# Reading the interface between a nanobody and a DUF1871 protein

The starting design is a nanobody that sits against a DUF1871 family protein from Brevibacillus, using both its CDR loops and its framework.

Target: MNGAMKKRYSQDLKHIRMLMNDWDPMGFIEMGAPEDEYDSYSIKVVSLLHSSTGNSELKGYLEDYLSGLFVNPSSIPVDKFINKVLVWFKDR

Starting design: QVQLQESGGGLVQPGGSLRLSCAASGSILSDFDVGWYRQDPGKGRELVALILSDDTANYAGSVKGRFTISRDNAKNTVYLEMSSLKPEDTAVYYCNARLKGSPLNPNDFWGQGTQVTVSS

Co-folded model of the target and the binder:
């Protein structure tokens, strides 16, 4: 991976980590878990975004991956979270 | 494949105590972050206690000082010791085990739940 691609990946991962922690679908962050607790999910979300750019099925891939994470009643529903991710990714 | 079995629920009077157990088969729990969640009908699951793989324990404010989460690696079991129980603690309690750091599909495993009822 060249330097520009590595920088873009790191910037995207930083932003997705922020969105995942704000979403907090399992309640980990509210409970006091470290800010990297969702990183395995954040890494996969970035991978899906990058590998499926322009693919009309991208939303479906995100839904398939994230649908089991939403249990915290304080968190927004997964479909609203995915829309936030996609709006950001389009405009970044 | 990991399977989790909760036990220890039941009916108890206010002020009483219960110990919930989450026993695992198919994998070693020592590598997992394990959480106890509780759920009212028609609502999402509230995380009440979390033990990380390094044995750091965290609690929701509503149960802090009353609930204790612990891990017994020899028995491949995580416990939730509940004391000074209140009617508000009535719920189905679920354990969740998650392998931190895996980049694959989420490795979240749930038990079937055990009912805790606090009533006079």
């Amino acid at each position: 991976m060249n330097g520009a691609m590595k920088k873009r990946y790191s910037q995207d991962l930083k932003h997705i980590r922020m969105l995942m922690n704000d979403w907090d679908p399992m309640g980990f962050i509210e409970m006091g878990a470290p800010e990297d607790e969702y990183d395995s999910y954040s890494i996969k979300v970035v991978s899906l975004l990058h590998s499926s750019t322009g693919n009309s099925e991208l939303k479906g891939y995100l839904e398939d991956y994230l649908s089991g994470l939403f249990v915290n009643p304080s968190s927004i529903p997964v479909d609203k979270f995915i829309n936030k991710v996609l709006v950001w990714f389009k405009d970044r | 494949q990991v399977q989790l079995q909760e036990s220890g629920g039941g009916l108890v009077q206010p002020g009483g105590s219960l110990r919930l157990s989450c026993a695992a088969s198919g994998s070693i729990l020592s590598d997992f972050d394990v959480g106890w969640y509780r759920q009212d009908p028609g609502k999402g699951r509230e995380l009440v206690a979390l033990i990380l793989s390094d044995d750091t324990a965290n609690y929701a404010g509503s149960v802090k000082g009353r609930f204790t989460i612990s891990r017994d690696n020899a028995k491949n079991t995580v416990y939730l010791e509940m004391s000074s129980l209140k009617p508000e603690d009535t719920a189905v309690y679920y354990c969740n085990a998650r392998l931190k750091g895996s980049p694959l599909n989420p490795n979240d495993f749930w038990g079937q739940g055990t009912q805790v009822t606090v009533s006079s």

The binder's Leu47, Leu50 and Leu52 cover a hydrophobic patch formed by target Phe28, Met31 and Pro34, while framework Tyr37 and Trp110 meet target Met26. In CDR3, Arg98 and Lys100 form salt bridges with target Glu37, and Lys100 also pairs with target Asp36.

Numbering is sequential along each chain, and residues belong to the binder unless marked as the target's. Every structure and binding effect here comes from computation, not measurement.

## Phenylalanine in place of Arg98

Does this CDR3 mutation reduce affinity for the target?

Result: No, predicted affinity increases. Phenylalanine gives up arginine's salt bridge and hydrogen bond to target Glu37 but still lies against target Phe28, Glu37 and Tyr41. A ring probably suits those aromatic neighbours better than a charge does. This design becomes the parent sequence, on which new mutations are made.

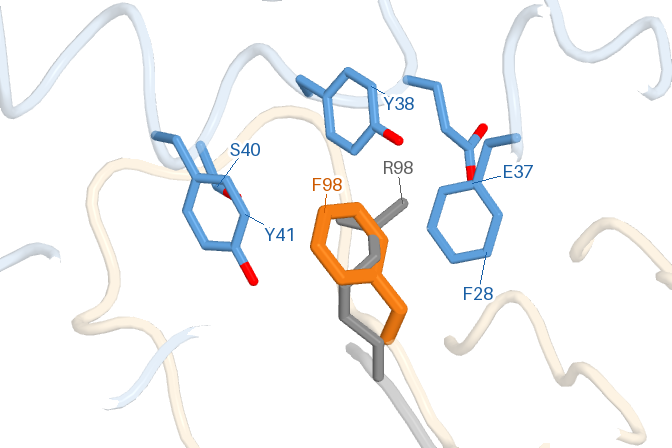
Phenylalanine (orange) in place of Arg98 (gray), with target Phe28, Glu37 and Tyr41 (blue). Here and below, any dashes link polar atoms that lie close in one sampled model; the text counts only contacts that most of the models share.

## Isoleucine in place of Leu50, glutamate in place of Phe98, aspartate in place of Asn105

What is the net effect of these mutations on binding?

Result: A large predicted loss, and the parent sequence stays. No reliable pose emerges. Glutamate would replace a ring beside target Phe28 and Tyr41 and might repel target Glu37, though the mutations cannot be judged separately.

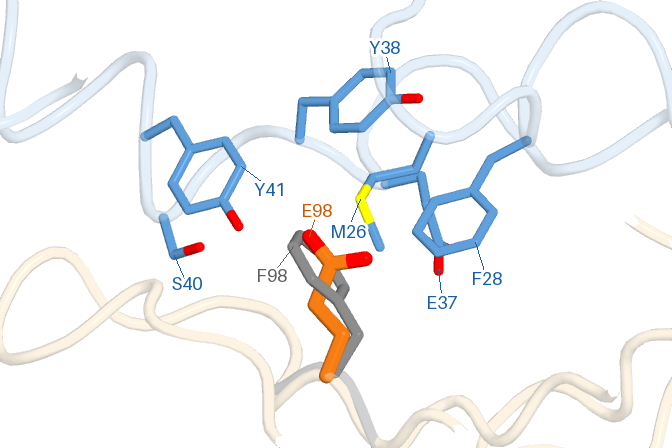
Glutamate in place of Phe98, overlaid on the parent's pose near target Phe28, Glu37 and Tyr41.

## Leucine in place of Asn105

How does leucine here affect recognition of the target?

Result: Predicted recognition is essentially the same, so asparagine stays. This CDR3 position had no consistent partner, whereas leucine reaches target Tyr41, Tyr65, Leu66 and Leu69. Extra contact need not bring a benefit.

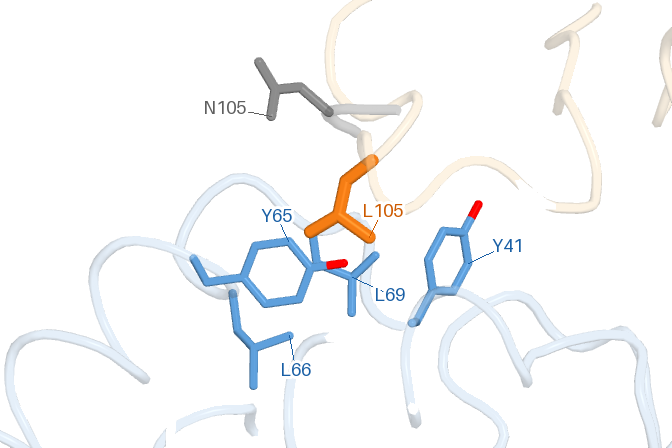
Leucine in place of Asn105 near target Tyr41, Tyr65, Leu66 and Leu69, with the old binder overlaid on the new pose.

## Isoleucine in place of Lys100, tyrosine in place of Gly101, threonine in place of Pro103

Do these CDR3 mutations reduce affinity?

Result: Yes, predicted affinity falls sharply, and the design is dropped. The binder can no longer be placed with confidence. Gly101 and Pro103 only grazed target Ser40, while Lys100 paired with target Asp36 and Glu37. Losing that charge may matter, as may replacing a flexible glycine with a bulky ring.

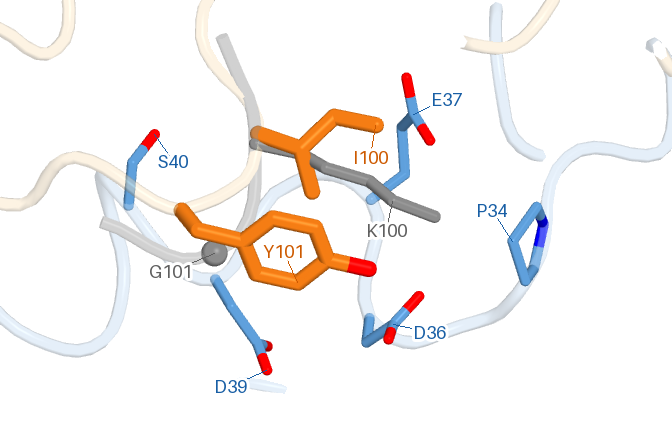
Isoleucine in place of Lys100 and tyrosine in place of Gly101, overlaid on the parent's pose near target Asp36, Glu37 and Ser40.

## Arginine in place of Asp33, histidine in place of Lys100, leucine in place of Pro106

On balance, what happens to binding?

Result: A large computed loss, so none is kept. Arg33 gains a salt bridge to target Glu37, but His100 loses lysine's bridges to target Asp36 and Glu37. Leucine, like proline, touches target Tyr41. The new charge pair apparently cannot offset the other changes.

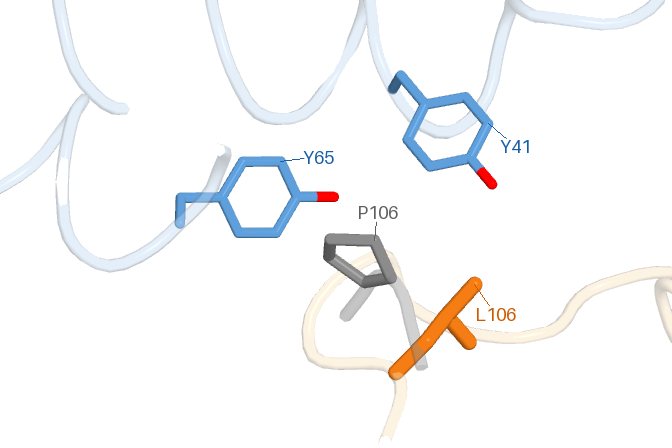
Leucine in place of Pro106, with target Tyr41 and Tyr65.

## Threonine in place of Asp33

What does this CDR1 mutation do to recognition?

Result: Predicted recognition improves. Aspartate held a negative charge near target Glu37. Neutral threonine hydrogen-bonds to that glutamate and rests against target Phe28, plausibly turning repulsion into attraction. Thr33 joins Phe98 in the parent sequence.

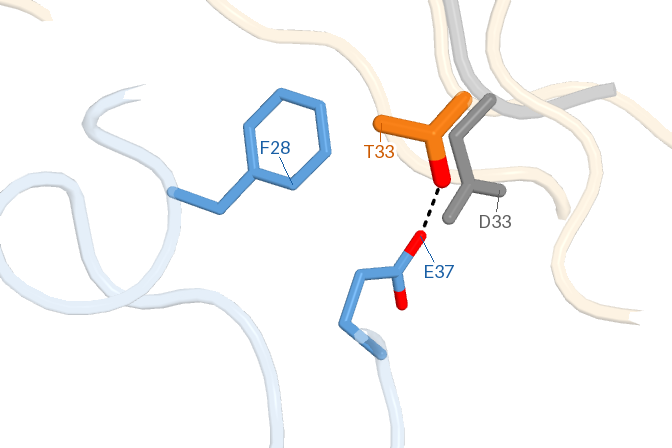
Threonine in place of Asp33, with target Phe28 and Glu37.

## Phenylalanine in place of Tyr59

Does removing this CDR2 hydroxyl reduce affinity?

Result: No, modelled affinity seems steady. Either ring only brushes target Met31, suggesting that the hydroxyl contributes little. Tyrosine stays.

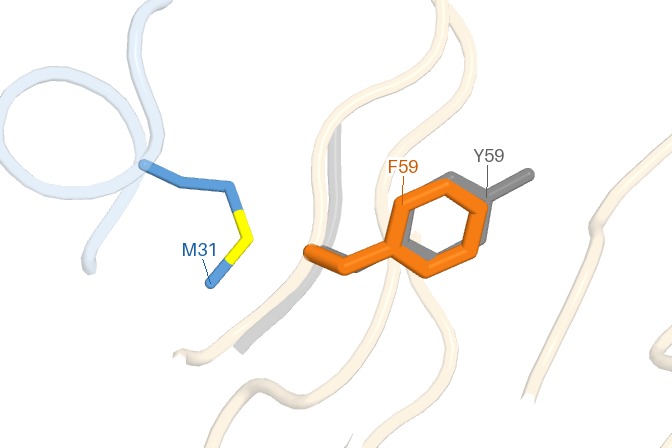
Phenylalanine in place of Tyr59, with target Met31.

## Tyrosine in place of Leu52

What is the net effect of a ring at this CDR2 position?

Result: A large predicted loss in binding, so leucine stays. Tyrosine keeps leucine's contact with target Pro34 and adds target Ala33 and Glu37, but Thr33 loses its contact with target Phe28. The larger side chain may disturb the neighbouring fit.

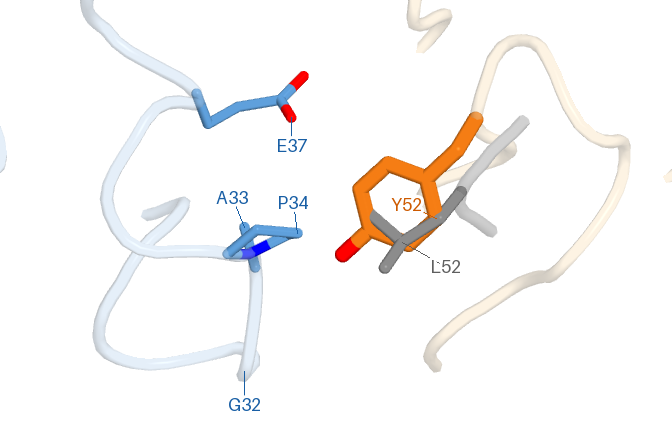
Tyrosine in place of Leu52, with target Ala33, Pro34 and Glu37.

## Aspartate in place of Leu50

How does recognition respond to an acid at this CDR2 position?

Result: Predicted recognition suffers badly, and the mutation is discarded. Leucine covered target Phe28 and Met31, and with aspartate no dependable pose is found. Burying a charge against these nonpolar groups is probably costly.

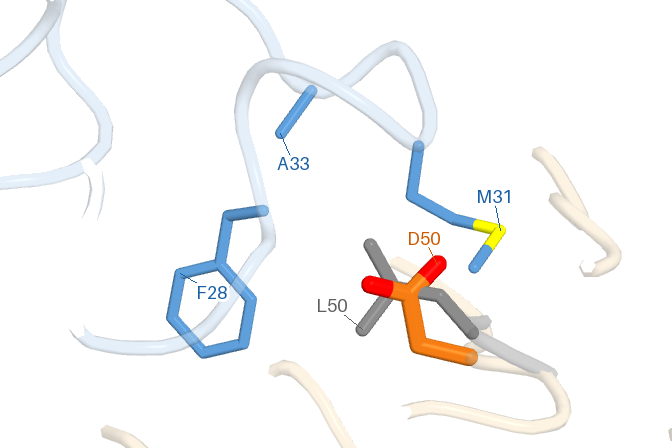
Aspartate in place of Leu50, overlaid on the parent's pose near target Phe28 and Met31.

## Valine in place of Pro103

Does this CDR3 mutation lower affinity?

Result: No, predicted affinity holds steady, and proline stays. Proline skimmed target Ser40 and Lys44; valine sits more firmly against that lysine, without evident benefit.

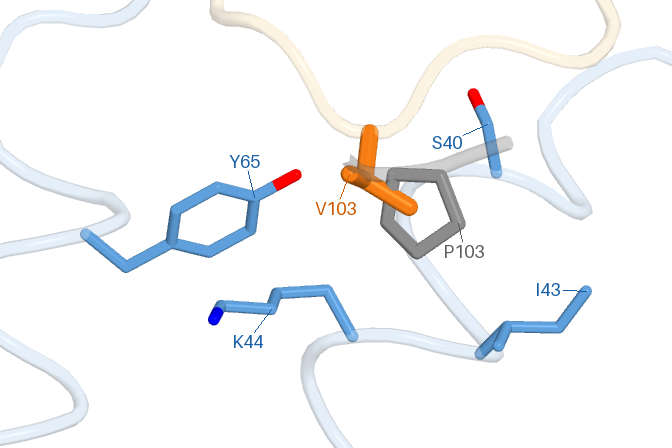
Valine in place of Pro103, with target Ser40 and Lys44.

## Tyrosine in place of Leu52, leucine in place of Ser102, valine in place of Pro103

What do these mutations together do to binding?

Result: A large predicted loss, leaving the parent sequence unchanged. Position 102 has no stable partner either way, and Val103 only grazes target Tyr41. Tyr52 adds contact with target Ala33 while Thr33 again leaves target Phe28. Given its effect alone, tyrosine is the likeliest cause.

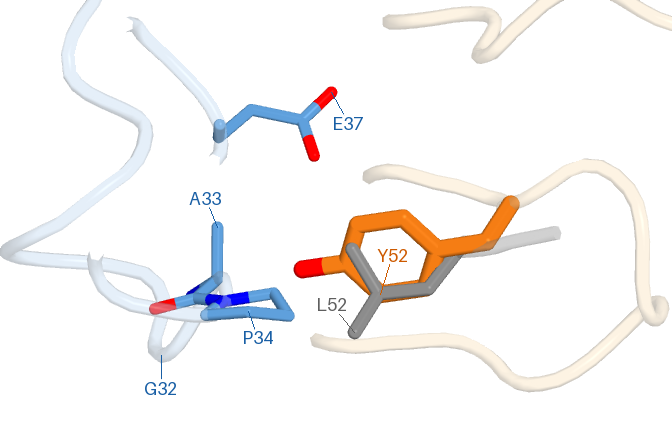
Tyrosine in place of Leu52, with target Ala33 and Pro34.

## Isoleucine in place of Leu52

How does moving the side chain's branch affect recognition?

Result: Modelled recognition looks much the same, and leucine stays. Both isomers rest on target Pro34, which seems to accept either medium-sized aliphatic group.

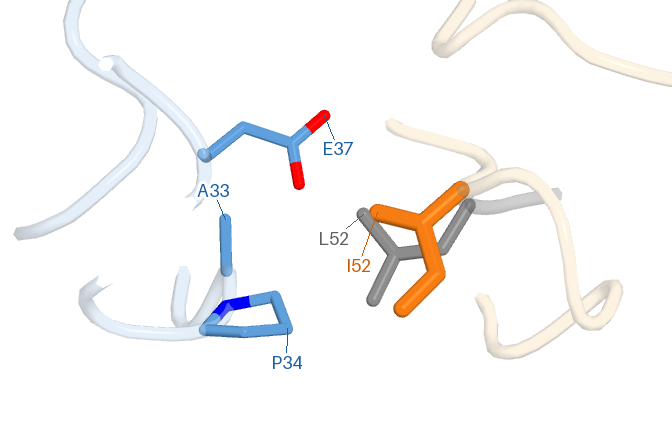
Isoleucine in place of Leu52, with target Ala33, Pro34 and Glu37.

## Serine in place of Gly101

Does adding a small side chain here reduce affinity?

Result: No, computed affinity seems steady. Serine, like glycine, makes only glancing contact with target Ser40, and it is not carried forward.

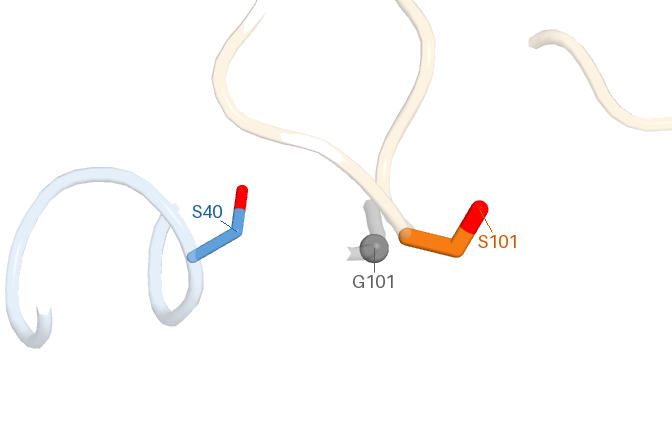
Serine in place of Gly101, with target Ser40.

## Tyrosine in place of Thr33

What is the net effect of a larger hydroxyl-bearing residue?

Result: A large loss in predicted binding, so threonine stays. Tyrosine still hydrogen-bonds to target Glu37 but leans on it instead of target Phe28. Leu52 also loses its packing against target Pro34, and Lys100 against target Glu37, suggesting that the ring crowds the site.

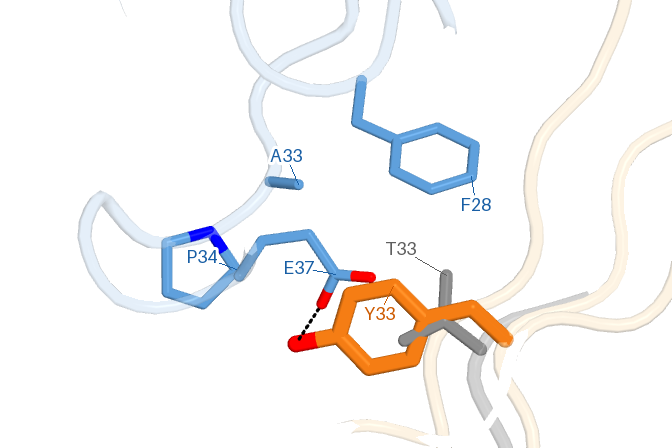
Tyrosine in place of Thr33, with target Phe28, Pro34 and Glu37.

## Asparagine in place of Leu99, valine in place of Pro103, asparagine in place of Asp108

How do these CDR3 mutations affect recognition?

Result: Predicted recognition improves, and all three enter the parent sequence. Val103 rests on target Ser40 and forms a backbone hydrogen bond to target Tyr65. Position 108, previously unengaged, bonds to the backbone of target Gly68, while position 99 still lacks a partner.

Nearby, Asn105 gains contact with target Tyr65 and a hydrogen bond to the backbone of target Asp64, and Asn107 bonds to target Tyr41. The loop seems to settle differently. Valine alone was neutral, and no single mutation can take the credit.

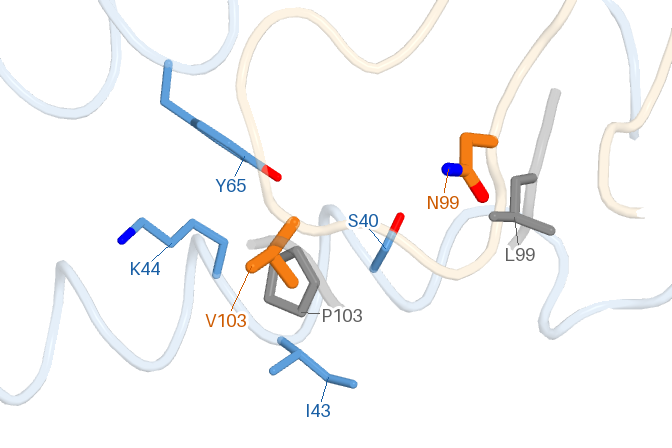
Valine in place of Pro103 and asparagine in place of Leu99, with target Ser40 and Tyr65.

## Tyrosine in place of Leu52, with the altered CDR3

Does tyrosine reduce affinity in this parent sequence?

Result: Yes, predicted affinity decreases, and leucine stays. Tyrosine keeps contact with target Pro34 and bonds to the backbone of target Ala33. However, Thr33 parts from target Phe28, and CDR3 loses its hydrogen bonds to target Asp64 and Tyr65. Bulk again seems disruptive.

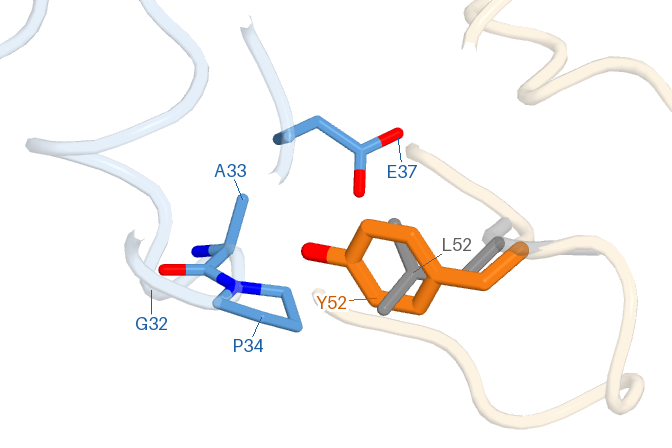
Tyrosine in place of Leu52, with target Gly32, Ala33 and Pro34.

## Glycine in place of Leu52, glutamine in place of Lys100, glycine in place of Ser102

Where do these mutations leave binding overall?

Result: At a predicted net loss, so none is kept. Gly52 no longer reaches target Pro34, and Gly102 loses a backbone hydrogen bond to target Ser40. Gln100 makes hydrogen bonds but, being neutral, cannot form salt bridges with target Asp36 and Glu37. Any of these could contribute.

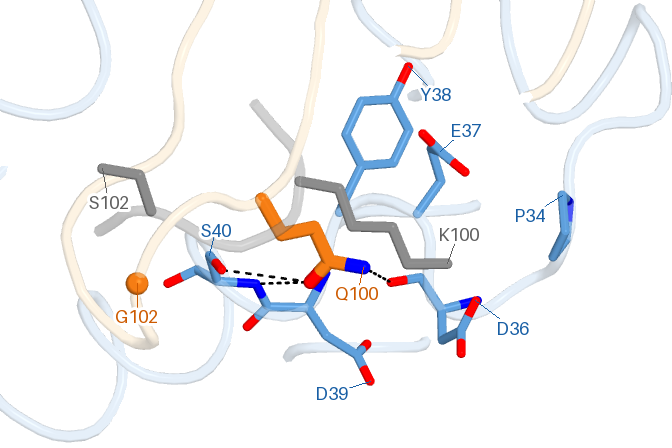
Glutamine in place of Lys100 and glycine in place of Ser102, with target Asp36, Glu37 and Ser40.

## Glycine in place of Asp55

What does this CDR2 mutation mean for recognition?

Result: Predicted recognition suffers, and aspartate stays. Neither residue consistently touches the target, yet CDR3 loses hydrogen bonds to target Ser40, Asp64 and Tyr65. Local contacts do not explain this distant effect.

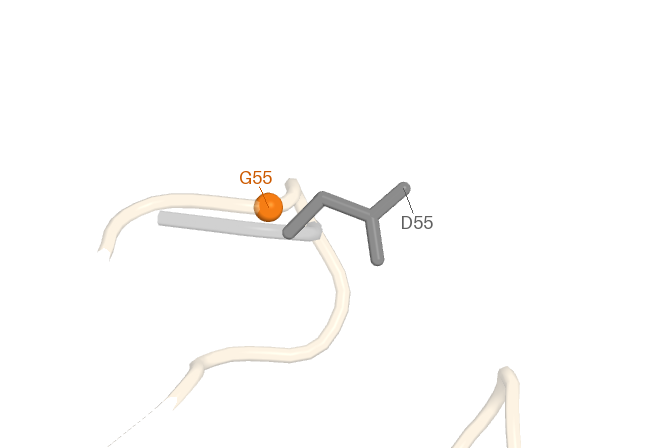
Glycine in place of Asp55, with no target residue near enough to draw.

## Aspartate in place of Leu104

Does an acid at this CDR3 position reduce affinity?

Result: Yes, predicted affinity decreases, and leucine stays. Neither residue has a steady partner, so the cause is unclear. Contacts shift elsewhere: some form, but Tyr37 and Arg45 leave target Phe70, and Phe98 leaves target Met26.

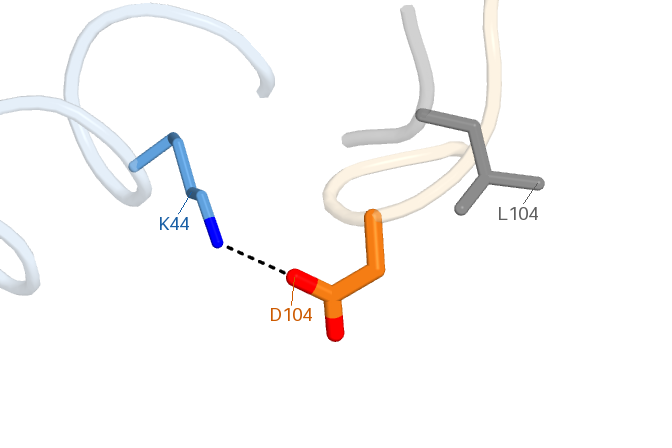
Aspartate in place of Leu104, with target Lys44.

## What this target wants from a binder

The best design carries Thr33, Phe98, Asn99, Val103 and Asn108, and is predicted to bind far better than the start.

Final design: QVQLQESGGGLVQPGGSLRLSCAASGSILSDFTVGWYRQDPGKGRELVALILSDDTANYAGSVKGRFTISRDNAKNTVYLEMSSLKPEDTAVYYCNAFNKGSVLNPNNFWGQGTQVTVSS

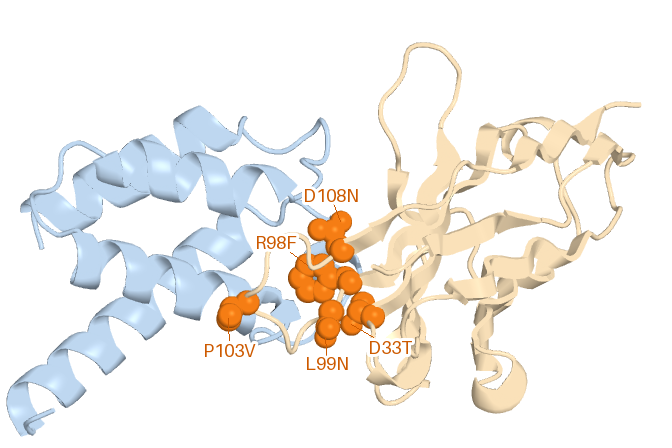
The final complex, with the target pale blue, the binder pale orange and the mutated side chains as orange spheres.

The predictions favor nonpolar cover for target Phe28, Met31 and Pro34, supplied by Leu47, Leu50 and leucine or isoleucine at 52. They prefer phenylalanine to arginine at 98, beside target Phe28 and Tyr41, and a small, neutral hydrogen-bond donor at 33, facing target Glu37.

Lys100, paired with target Asp36 and Glu37, looks worth keeping, although it is only ever replaced alongside other mutations. Asn99, Val103 and Asn108 are favored as a set, with CDR3 hydrogen-bonding to target Tyr41, Asp64, Tyr65 and Gly68.

The predictions disfavor tyrosine at 33 or 52, aspartate at 33 or 50, and probably an acid at 98. They also disfavor glycine at 55 and aspartate at 104, so even positions without steady target contact deserve care.